A lysine on one of the target's helices stands out at this site, offering a long, greasy stem and a charged tip beside a patch of leucines and an isoleucine. The target is the sulfur reduction protein DsrE from Flavobacteriaceae, and its partner here is a helical minibinder of 74 residues. All structures and binding effects that follow are computed, and none is measured.

Target sequence: MKTPIHYITILGLVLLSTITLHAQHVNPEKHNYFILSKNIQQLKPITITAHALAEEDPKNHGELHVVFCGKTVRDIPGSAFFNQLLEDSKSAPIKIFVCGLSLKKFNVTPDNLPENIKVIDNGILYALQMKKQGFITLTI

Starting binder: QNYNFSADVKEFFQDLLDFFEDDDDDGGLTRAMLREMFRIALGDGYEDLINAFLRAFDNGAAAAIRFLRRLIAQ

The two are predicted to dock like this:
């Protein structure tokens, strides 16, 4: 009994593992996630989701990245509410980014950002790159 | 022209559309950045489409928005 799809899937996973050992990038044996969000308030349900995904299969949990893009970036500077969400997120296995194009478009200087947020030059391009690296992606 | 874009490609078009629709502004995106983004999203064989989009982009954010809406509706 043979399932050609099953063999292709297994072979693909083995090849990706081999490539990862000789190159760099995403570990195909892990579940990696990327979320593009247009609302900084969504960090709360994203943090809850990150915990749930890591607990579901901790041996295979890889990385979860979230990028905030769009006019929501104007709400980051000086926001006690968002600072609390950032503090709450520290217990979750997530990496938090903001889109540099959005910061520029909406006149938010990087100096006004909290310390534990990193800037990515182009968040939309980053989303495409994560898709190519095999991240499970969601725009919300 | 009638294309059959995947859900992932339509998501890219929508993300880019949303970026332009925020204040109808290109936000500092360049032709080179957009060409790279479209090539990554679409893969090989879409050079004529990419060039048509870039011509719309040269006419301003509003033209780029109209082009993207047409792509998403397909």
């Amino acid at each position: 009994m043979k399932t050609p799809i099953h063999y292709i899937t297994i072979l693909g996973l083995v090849l990706l593992s081999t490539i990862t050992l000789h190159a760099q990038h995403v570990n195909p044996e892990k579940h990696n996630y990327f979320i593009l969000s247009k609302n900084i308030q969504q960090l709360k349900p994203i943090t809850i989701t990150a915990h749930a995904l890591a607990e579901e299969d901790p041996k295979n949990h890889g990385e979860l990245h979230v990028v905030f893009c769009g006019k929501t970036v104007r709400d980051i500077p000086g926001s006690a509410f968002f600072n609390q969400l950032l503090e709450d997120s520290k217990s979750a296995p997530i990496k938090i980014f903001v889109c540099g194009l959005s910061l520029k478009k909406f006149n938010v200087t990087p100096d006004n950002l909290p310390e534990n947020i990193k800037v990515i030059d182009n968040g939309i391009l980053y989303a495409l790159q994560m898709k190519k690296q095999g991240f499970i992606t969601l725009t919300i | 022209q009638n294309y059959n874009f995947s859900a992932d490609v339509k998501e890219f078009f929508q993300d880019l559309l949303d970026f332009f629709e925020d204040d109808d502004d290109d936000g500092g995106l360049t032709r080179a950045m957009l060409r790279e983004m479209f090539r990554i999203a679409l893969g090989d064989g879409y050079e004529d489409l990419i060039n048509a989009f870039l011509r719309a982009f040269d006419n301003g954010a509003a033209a780029a928005i109209r082009f993207l809406r047409r792509l998403i509706a397909q």

The lysine is the target's Lys105. The binder's first helix lays Phe12 and Phe19 on the neighboring patch, which includes target Leu101, Ile124 and Leu128, and its second helix adds Met37 and Ile40. Acidic binder residues meet target Lys38 and Lys131. Each mutant is compared with the parent sequence, meaning the best design so far, and edits are always to the binder.

We begin with leucine in place of Asp18, on the first helix, which seems to disfavor complex formation in the model. Aspartate forms a salt bridge with target Lys38, whereas leucine can only lean against it. The binder's Phe19 and Asp22 also lose contacts around target Lys105 and Phe106. Charge pairing probably helps seat this helix.

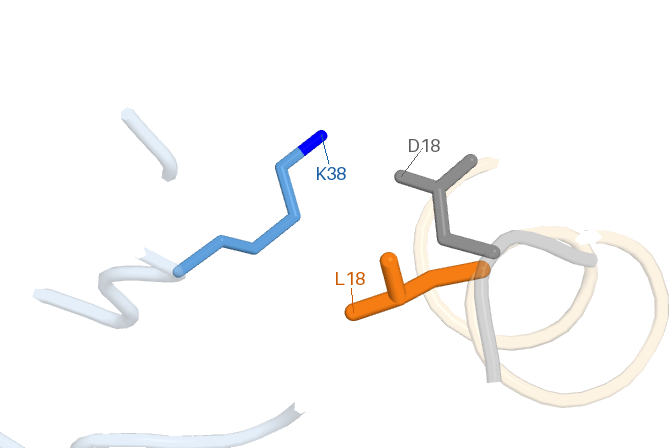
Leucine in place of Asp18 beside target Lys38, with the old side chain gray, the new one orange and target residues blue. Dashes in these pictures mark polar contacts in a single prediction; only those that persist from model to model count as bonds in the text.

Swapping in tyrosine in place of Phe20 is predicted to leave an equally good binder. Either ring only grazes target Lys105, so the added hydroxyl has little to do. The binder's Leu29 and Met33 slip off target Leu101 at no evident cost, and the parent sequence stays.

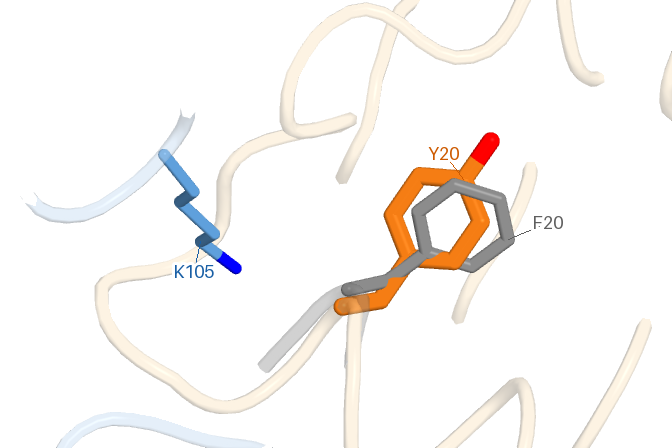
Tyrosine in place of Phe20, near target Lys105.

Given leucine in place of Phe19 and phenylalanine in place of Met37, predicted binding drops steeply. The model finds no reliable placement for this mutant. In the parent sequence, Phe19 lies against target Leu101, Lys105 and Ile124, while Met37 covers Ile124 and Leu125. Both edits keep a hydrophobic side chain, so shape probably matters, though we cannot say at which position.

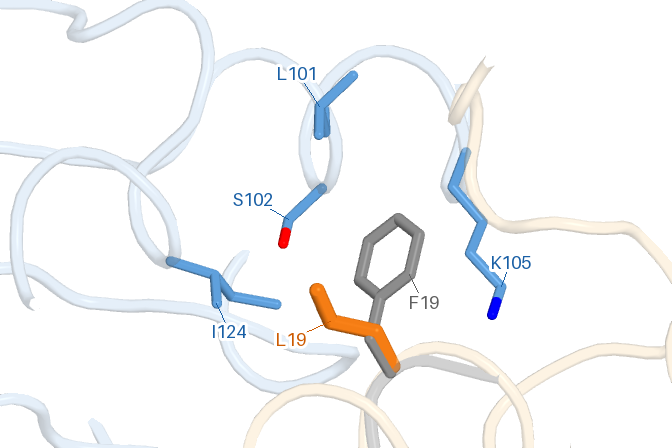
Leucine in place of Phe19, laid onto the parent's pose among target Leu101, Ser102, Lys105 and Ile124.

The mutant with valine in place of Leu16 and asparagine in place of Asp22 is expected to bind far less tightly. Again no trustworthy complex emerges. Asp22, in the loop after the first helix, hydrogen-bonds to the backbone of target Lys71 and rests on Phe106. Leu16 hardly reaches the target, but valine suits helices poorly and might unsettle the binder itself. Either edit could be responsible.

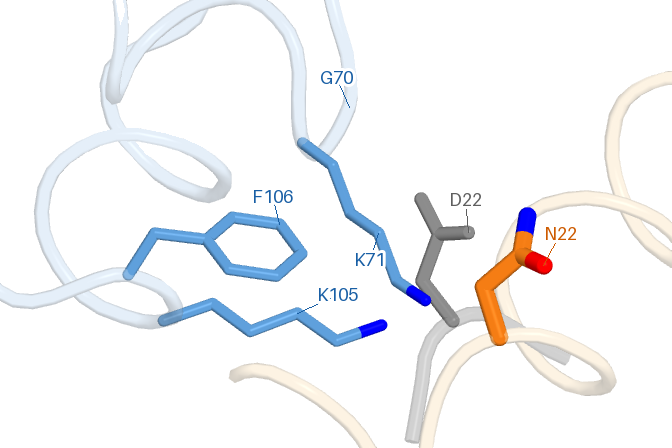
Asparagine in place of Asp22, near target Lys71, Lys105 and Phe106.

For aspartate in place of Glu11, serine in place of Asp23 and proline in place of Glu36, computed affinity falls. Glu11 reaches target Lys131 with a salt bridge and Thr139 with hydrogen bonds, and the shorter aspartate loses these. Position 23 stays peripheral, although its loop gives up backbone hydrogen bonds to target Lys105. Proline, lacking an amide hydrogen, may also distort the second helix.

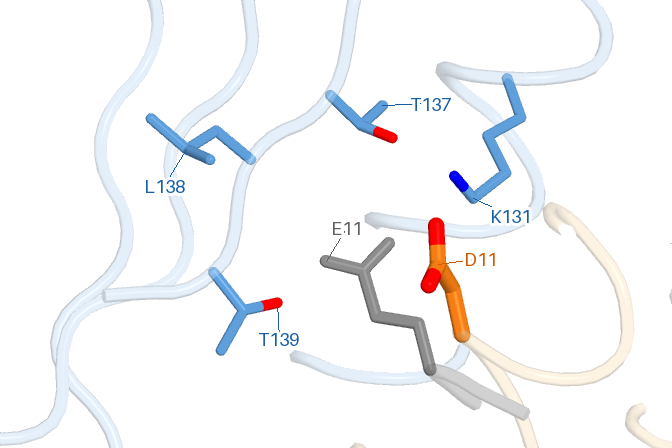
Aspartate in place of Glu11, beside target Lys131 and Thr139.

Computationally, the binder carrying methionine in place of Phe12 and glutamate in place of Phe19 fares much worse, with no dependable binding mode. Phe12 normally sits on target Ile124 and Leu128. Removing both rings and pushing a charge toward the hydrophobic patch is a likely cause.

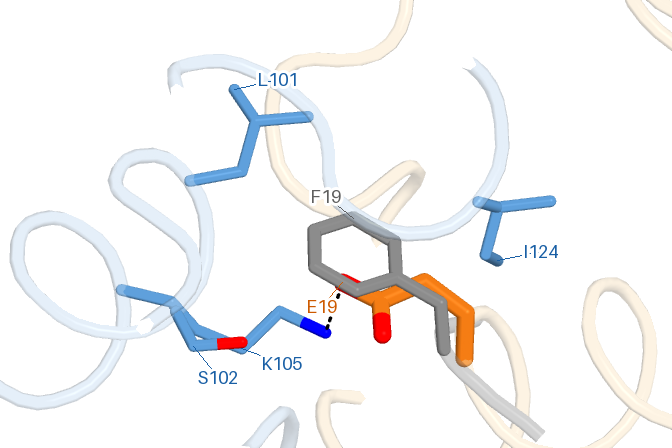
Glutamate in place of Phe19, with target Leu101, Ser102, Lys105 and Ile124.

Phenylalanine in place of Leu29, aspartate in place of Gly45 and glutamate in place of Ala62 together seem to favor the modelled complex. Leucine at this loop position touches target Leu101, and the larger ring extends to Asn122 as well. The binder's Met37 also gains target Leu128. Broader packing is a plausible explanation, but the two new acids, which make no lasting target contact, may contribute indirectly. All three edits enter the parent sequence.

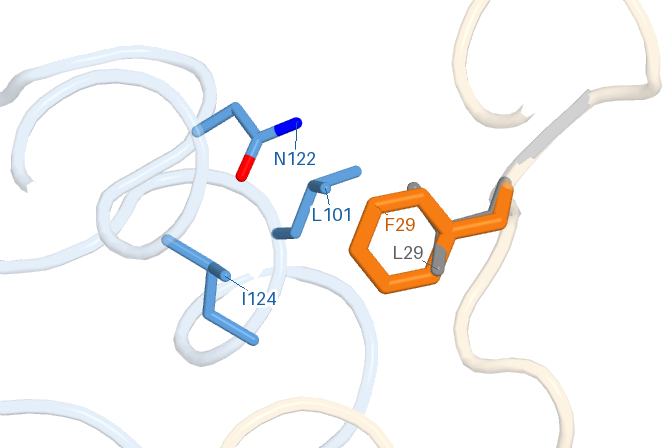
Phenylalanine in place of Leu29, with target Leu101, Asn122 and Ile124.

Introducing histidine in place of Glu11, glutamate in place of Asp15 and arginine in place of Glu36 should, by prediction, leave a much weaker binder. Histidine abandons target Lys131 and Thr139. Glu15 pairs with target Lys38 but no longer lies on Ile124, and Arg36 merely brushes Leu125 and Gln129. The binder's loop also loosens from target Lys71 and Lys105. The blame cannot be divided among the edits.

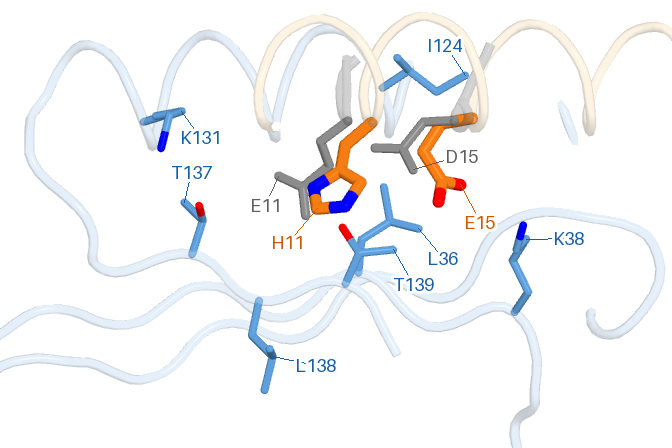
Glutamate in place of Asp15 and histidine in place of Glu11, with target Lys38, Ile124, Lys131 and Thr139.

With asparagine in place of Asp15, modelled binding stays level. The amide is about the size of the acid, keeps the contact with target Ile124 and the hydrogen bond to Thr139, and adds one to Lys38. The parent sequence keeps aspartate.

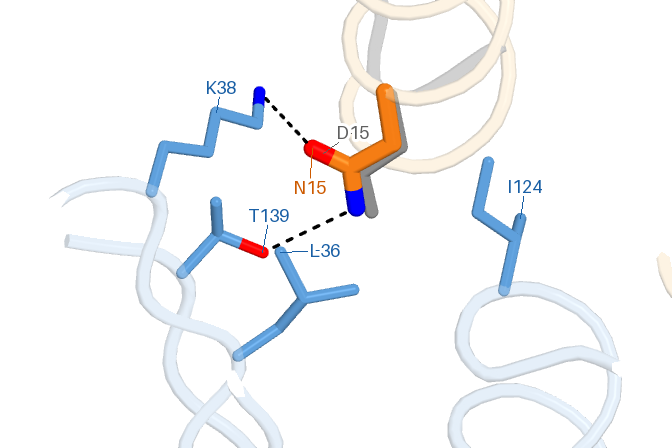
Asparagine in place of Asp15, among target Leu36, Lys38, Ile124 and Thr139.

The mutant with glycine in place of Asp24 is predicted to bind more tightly. Aspartate has no persistent target contact, glycine only skims target Lys105, and the binder's Asp25 actually stops resting on that lysine. Contacts therefore do not explain the gain. Perhaps glycine lets the loop turn more easily, or relieves repulsion within a run of aspartates. This edit is carried forward.

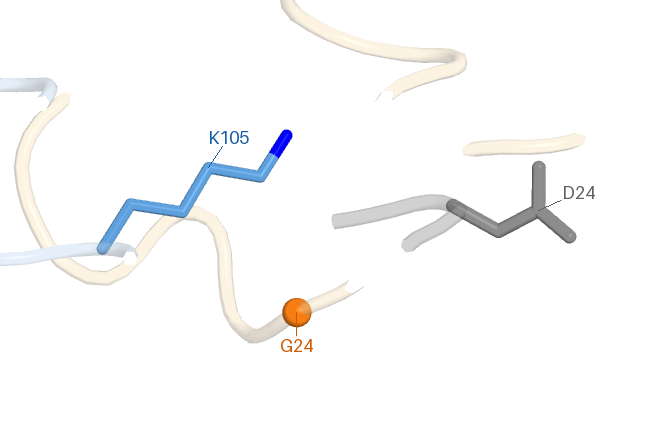
Glycine in place of Asp24 near target Lys105, with the earlier binder laid onto the mutant's pose.

For asparagine in place of Asp15, now on this parent sequence, expected affinity is unchanged. Here the aspartate has a salt bridge to target Lys38, which asparagine exchanges for a hydrogen bond while still touching Ile124 and Thr139. Charge appears dispensable at this position, though the edit is not adopted.

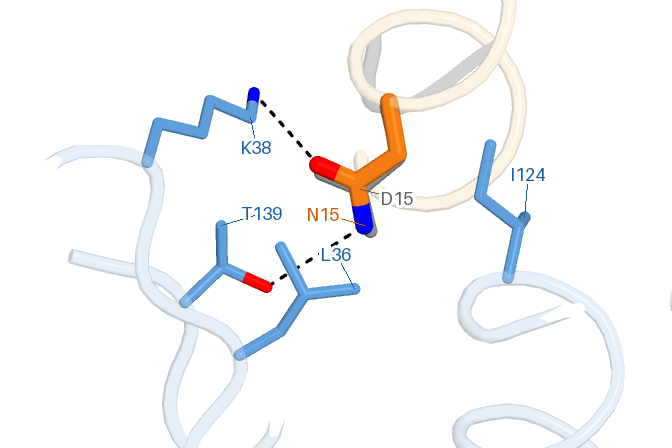
Asparagine in place of Asp15, with target Lys38, Ile124 and Thr139.

Computationally, the binder carrying aspartate in place of Glu11 and asparagine in place of Ala61 performs comparably to the parent sequence. This time Asp11 keeps the salt bridge to target Lys131, while Asn61 lies away from the interface. Contacts with target Thr139 vanish, and new hydrogen bonds to Lys105, Asn107 and Lys132 may compensate. The shorter acid can evidently be tolerated, so it need not explain the earlier setback. Neither edit is kept.

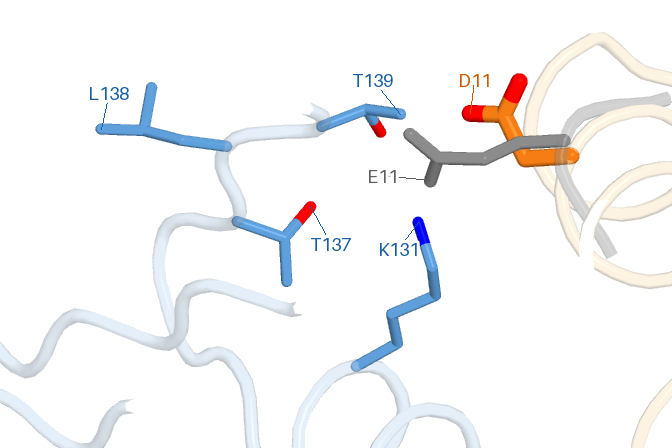
Aspartate in place of Glu11, near target Lys131 and Thr139.

Tryptophan in place of Phe19 seems to disfavor the predicted complex strongly. The larger ring still touches target Ile124, but it lies against Cys69 and Cys99 instead of Leu101 and Lys105, and the backbone hydrogen bond to Lys105 disappears. The binder's Asp22 also lets go of target Lys71. As a lone edit, this is our clearest evidence that the position needs a particular fit, and more hydrophobic bulk does not supply it.

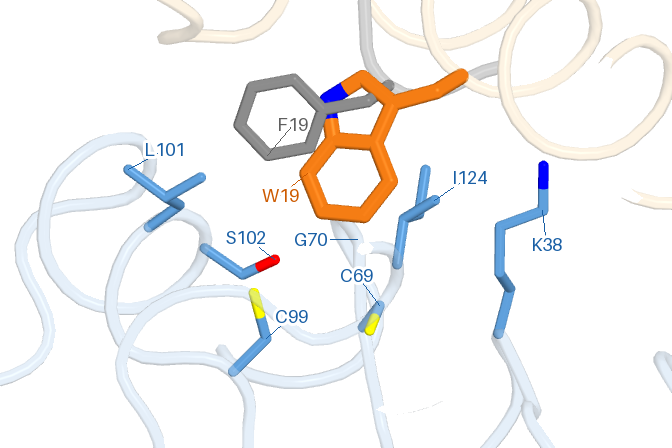
Tryptophan in place of Phe19, among target Cys69, Cys99, Leu101 and Ile124.

Swapping in tyrosine in place of Asp15 and valine in place of Gly28 gives a far weaker binder in the calculation. Tyrosine spreads onto target Leu36 and Cys69 but forfeits the salt bridge to Lys38 and the hydrogen bond to Thr139. Valine presses on target Leu101, Lys104 and Lys105, where glycine scarcely made contact. Added contact is no guarantee of improvement: the bulk may shift the binder, or valine may strain the loop.

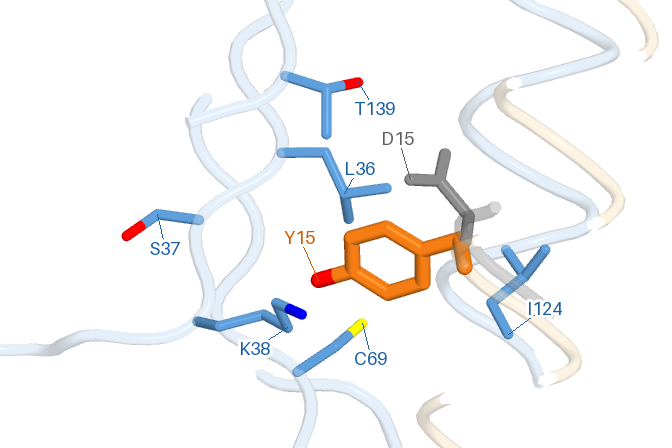
Tyrosine in place of Asp15, with target Leu36, Lys38, Cys69, Ile124 and Thr139.

Given proline in place of Asp22 and arginine in place of Glu36, predicted binding rises. Proline loses the hydrogen bond to target Lys71, yet still rests on Phe106 and bonds to Lys105 through its backbone. Binder Phe20 gains a backbone hydrogen bond to that lysine, and Asp25 settles against it again. Proline may stiffen the loop in a useful shape. Arg36 stays at the fringe, near target Leu125 and Gln129, and also appeared in a much poorer mutant, but its share is unknown. Both edits join the parent sequence.

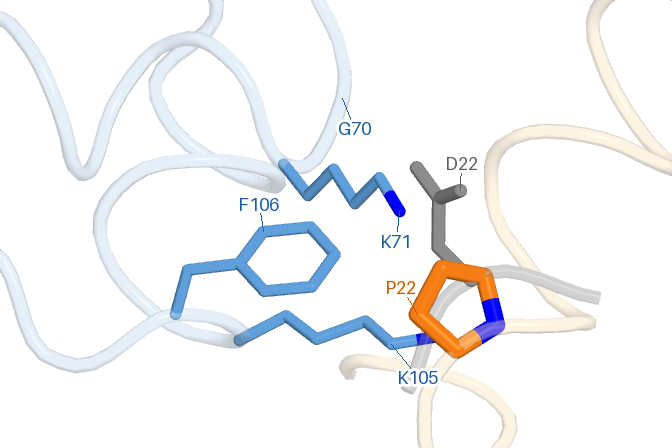
Proline in place of Asp22, near target Lys71, Lys105 and Phe106.

The mutant with glutamine in place of Asp25 and tryptophan in place of Met37 is expected to bind far less tightly, and the model cannot place it convincingly. Asp25 normally holds target Lys105, while Met37 fits across Ile124, Leu125 and Leu128. A rigid ring may be too bulky for that spot, as phenylalanine may have been, but neither is tested alone.

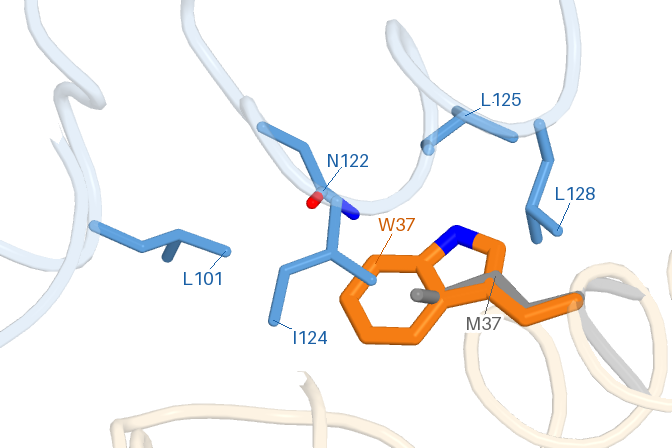
Tryptophan in place of Met37, laid onto the parent's pose with target Ile124, Leu125 and Leu128.

The best design overall carries Pro22, Gly24, Phe29, Arg36, Asp45 and Glu62. It is predicted to bind far better than the starting binder, with a confidently modelled interface.

Final binder: QNYNFSADVKEFFQDLLDFFEPDGDDGGFTRAMLRRMFRIALGDDYEDLINAFLRAFDNGAEAAIRFLRRLIAQ

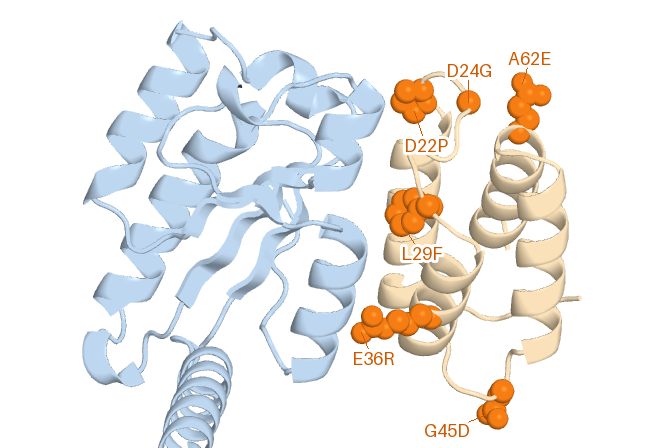
The whole final complex, with the target pale blue, the binder pale orange and side chains that differ from the start as orange spheres.

For this target, the predictions favor a closely fitted hydrophobic center. Binder Phe19 meets target Leu101, Ser102 and Lys105, Phe12 covers Ile124 and Leu128, and the flexible Met37 and the branched Ile40 complete the cover of Leu125 and Leu128. Phenylalanine at 29, which reaches target Asn122, is favored as part of a group of edits.

Around that center, the predictions favor acids at binder positions 11 and 18, facing target Lys131 and Lys38, and a small polar residue at 15. Asp8 also pairs with target Lys131 but goes untested. The lysine we began with, Lys105, is held by backbone hydrogen bonds from binder residues 19, 20, 22 and 25, with glycine favored at 24 and proline at 22 improving the prediction alongside Arg36. The models argue against tryptophan at 19 and leucine at 18. Less certainly, because these edits come with others, they discourage leucine or glutamate at 19, aromatic rings at 37, larger side chains at 15 and 28, and proline in the second helix.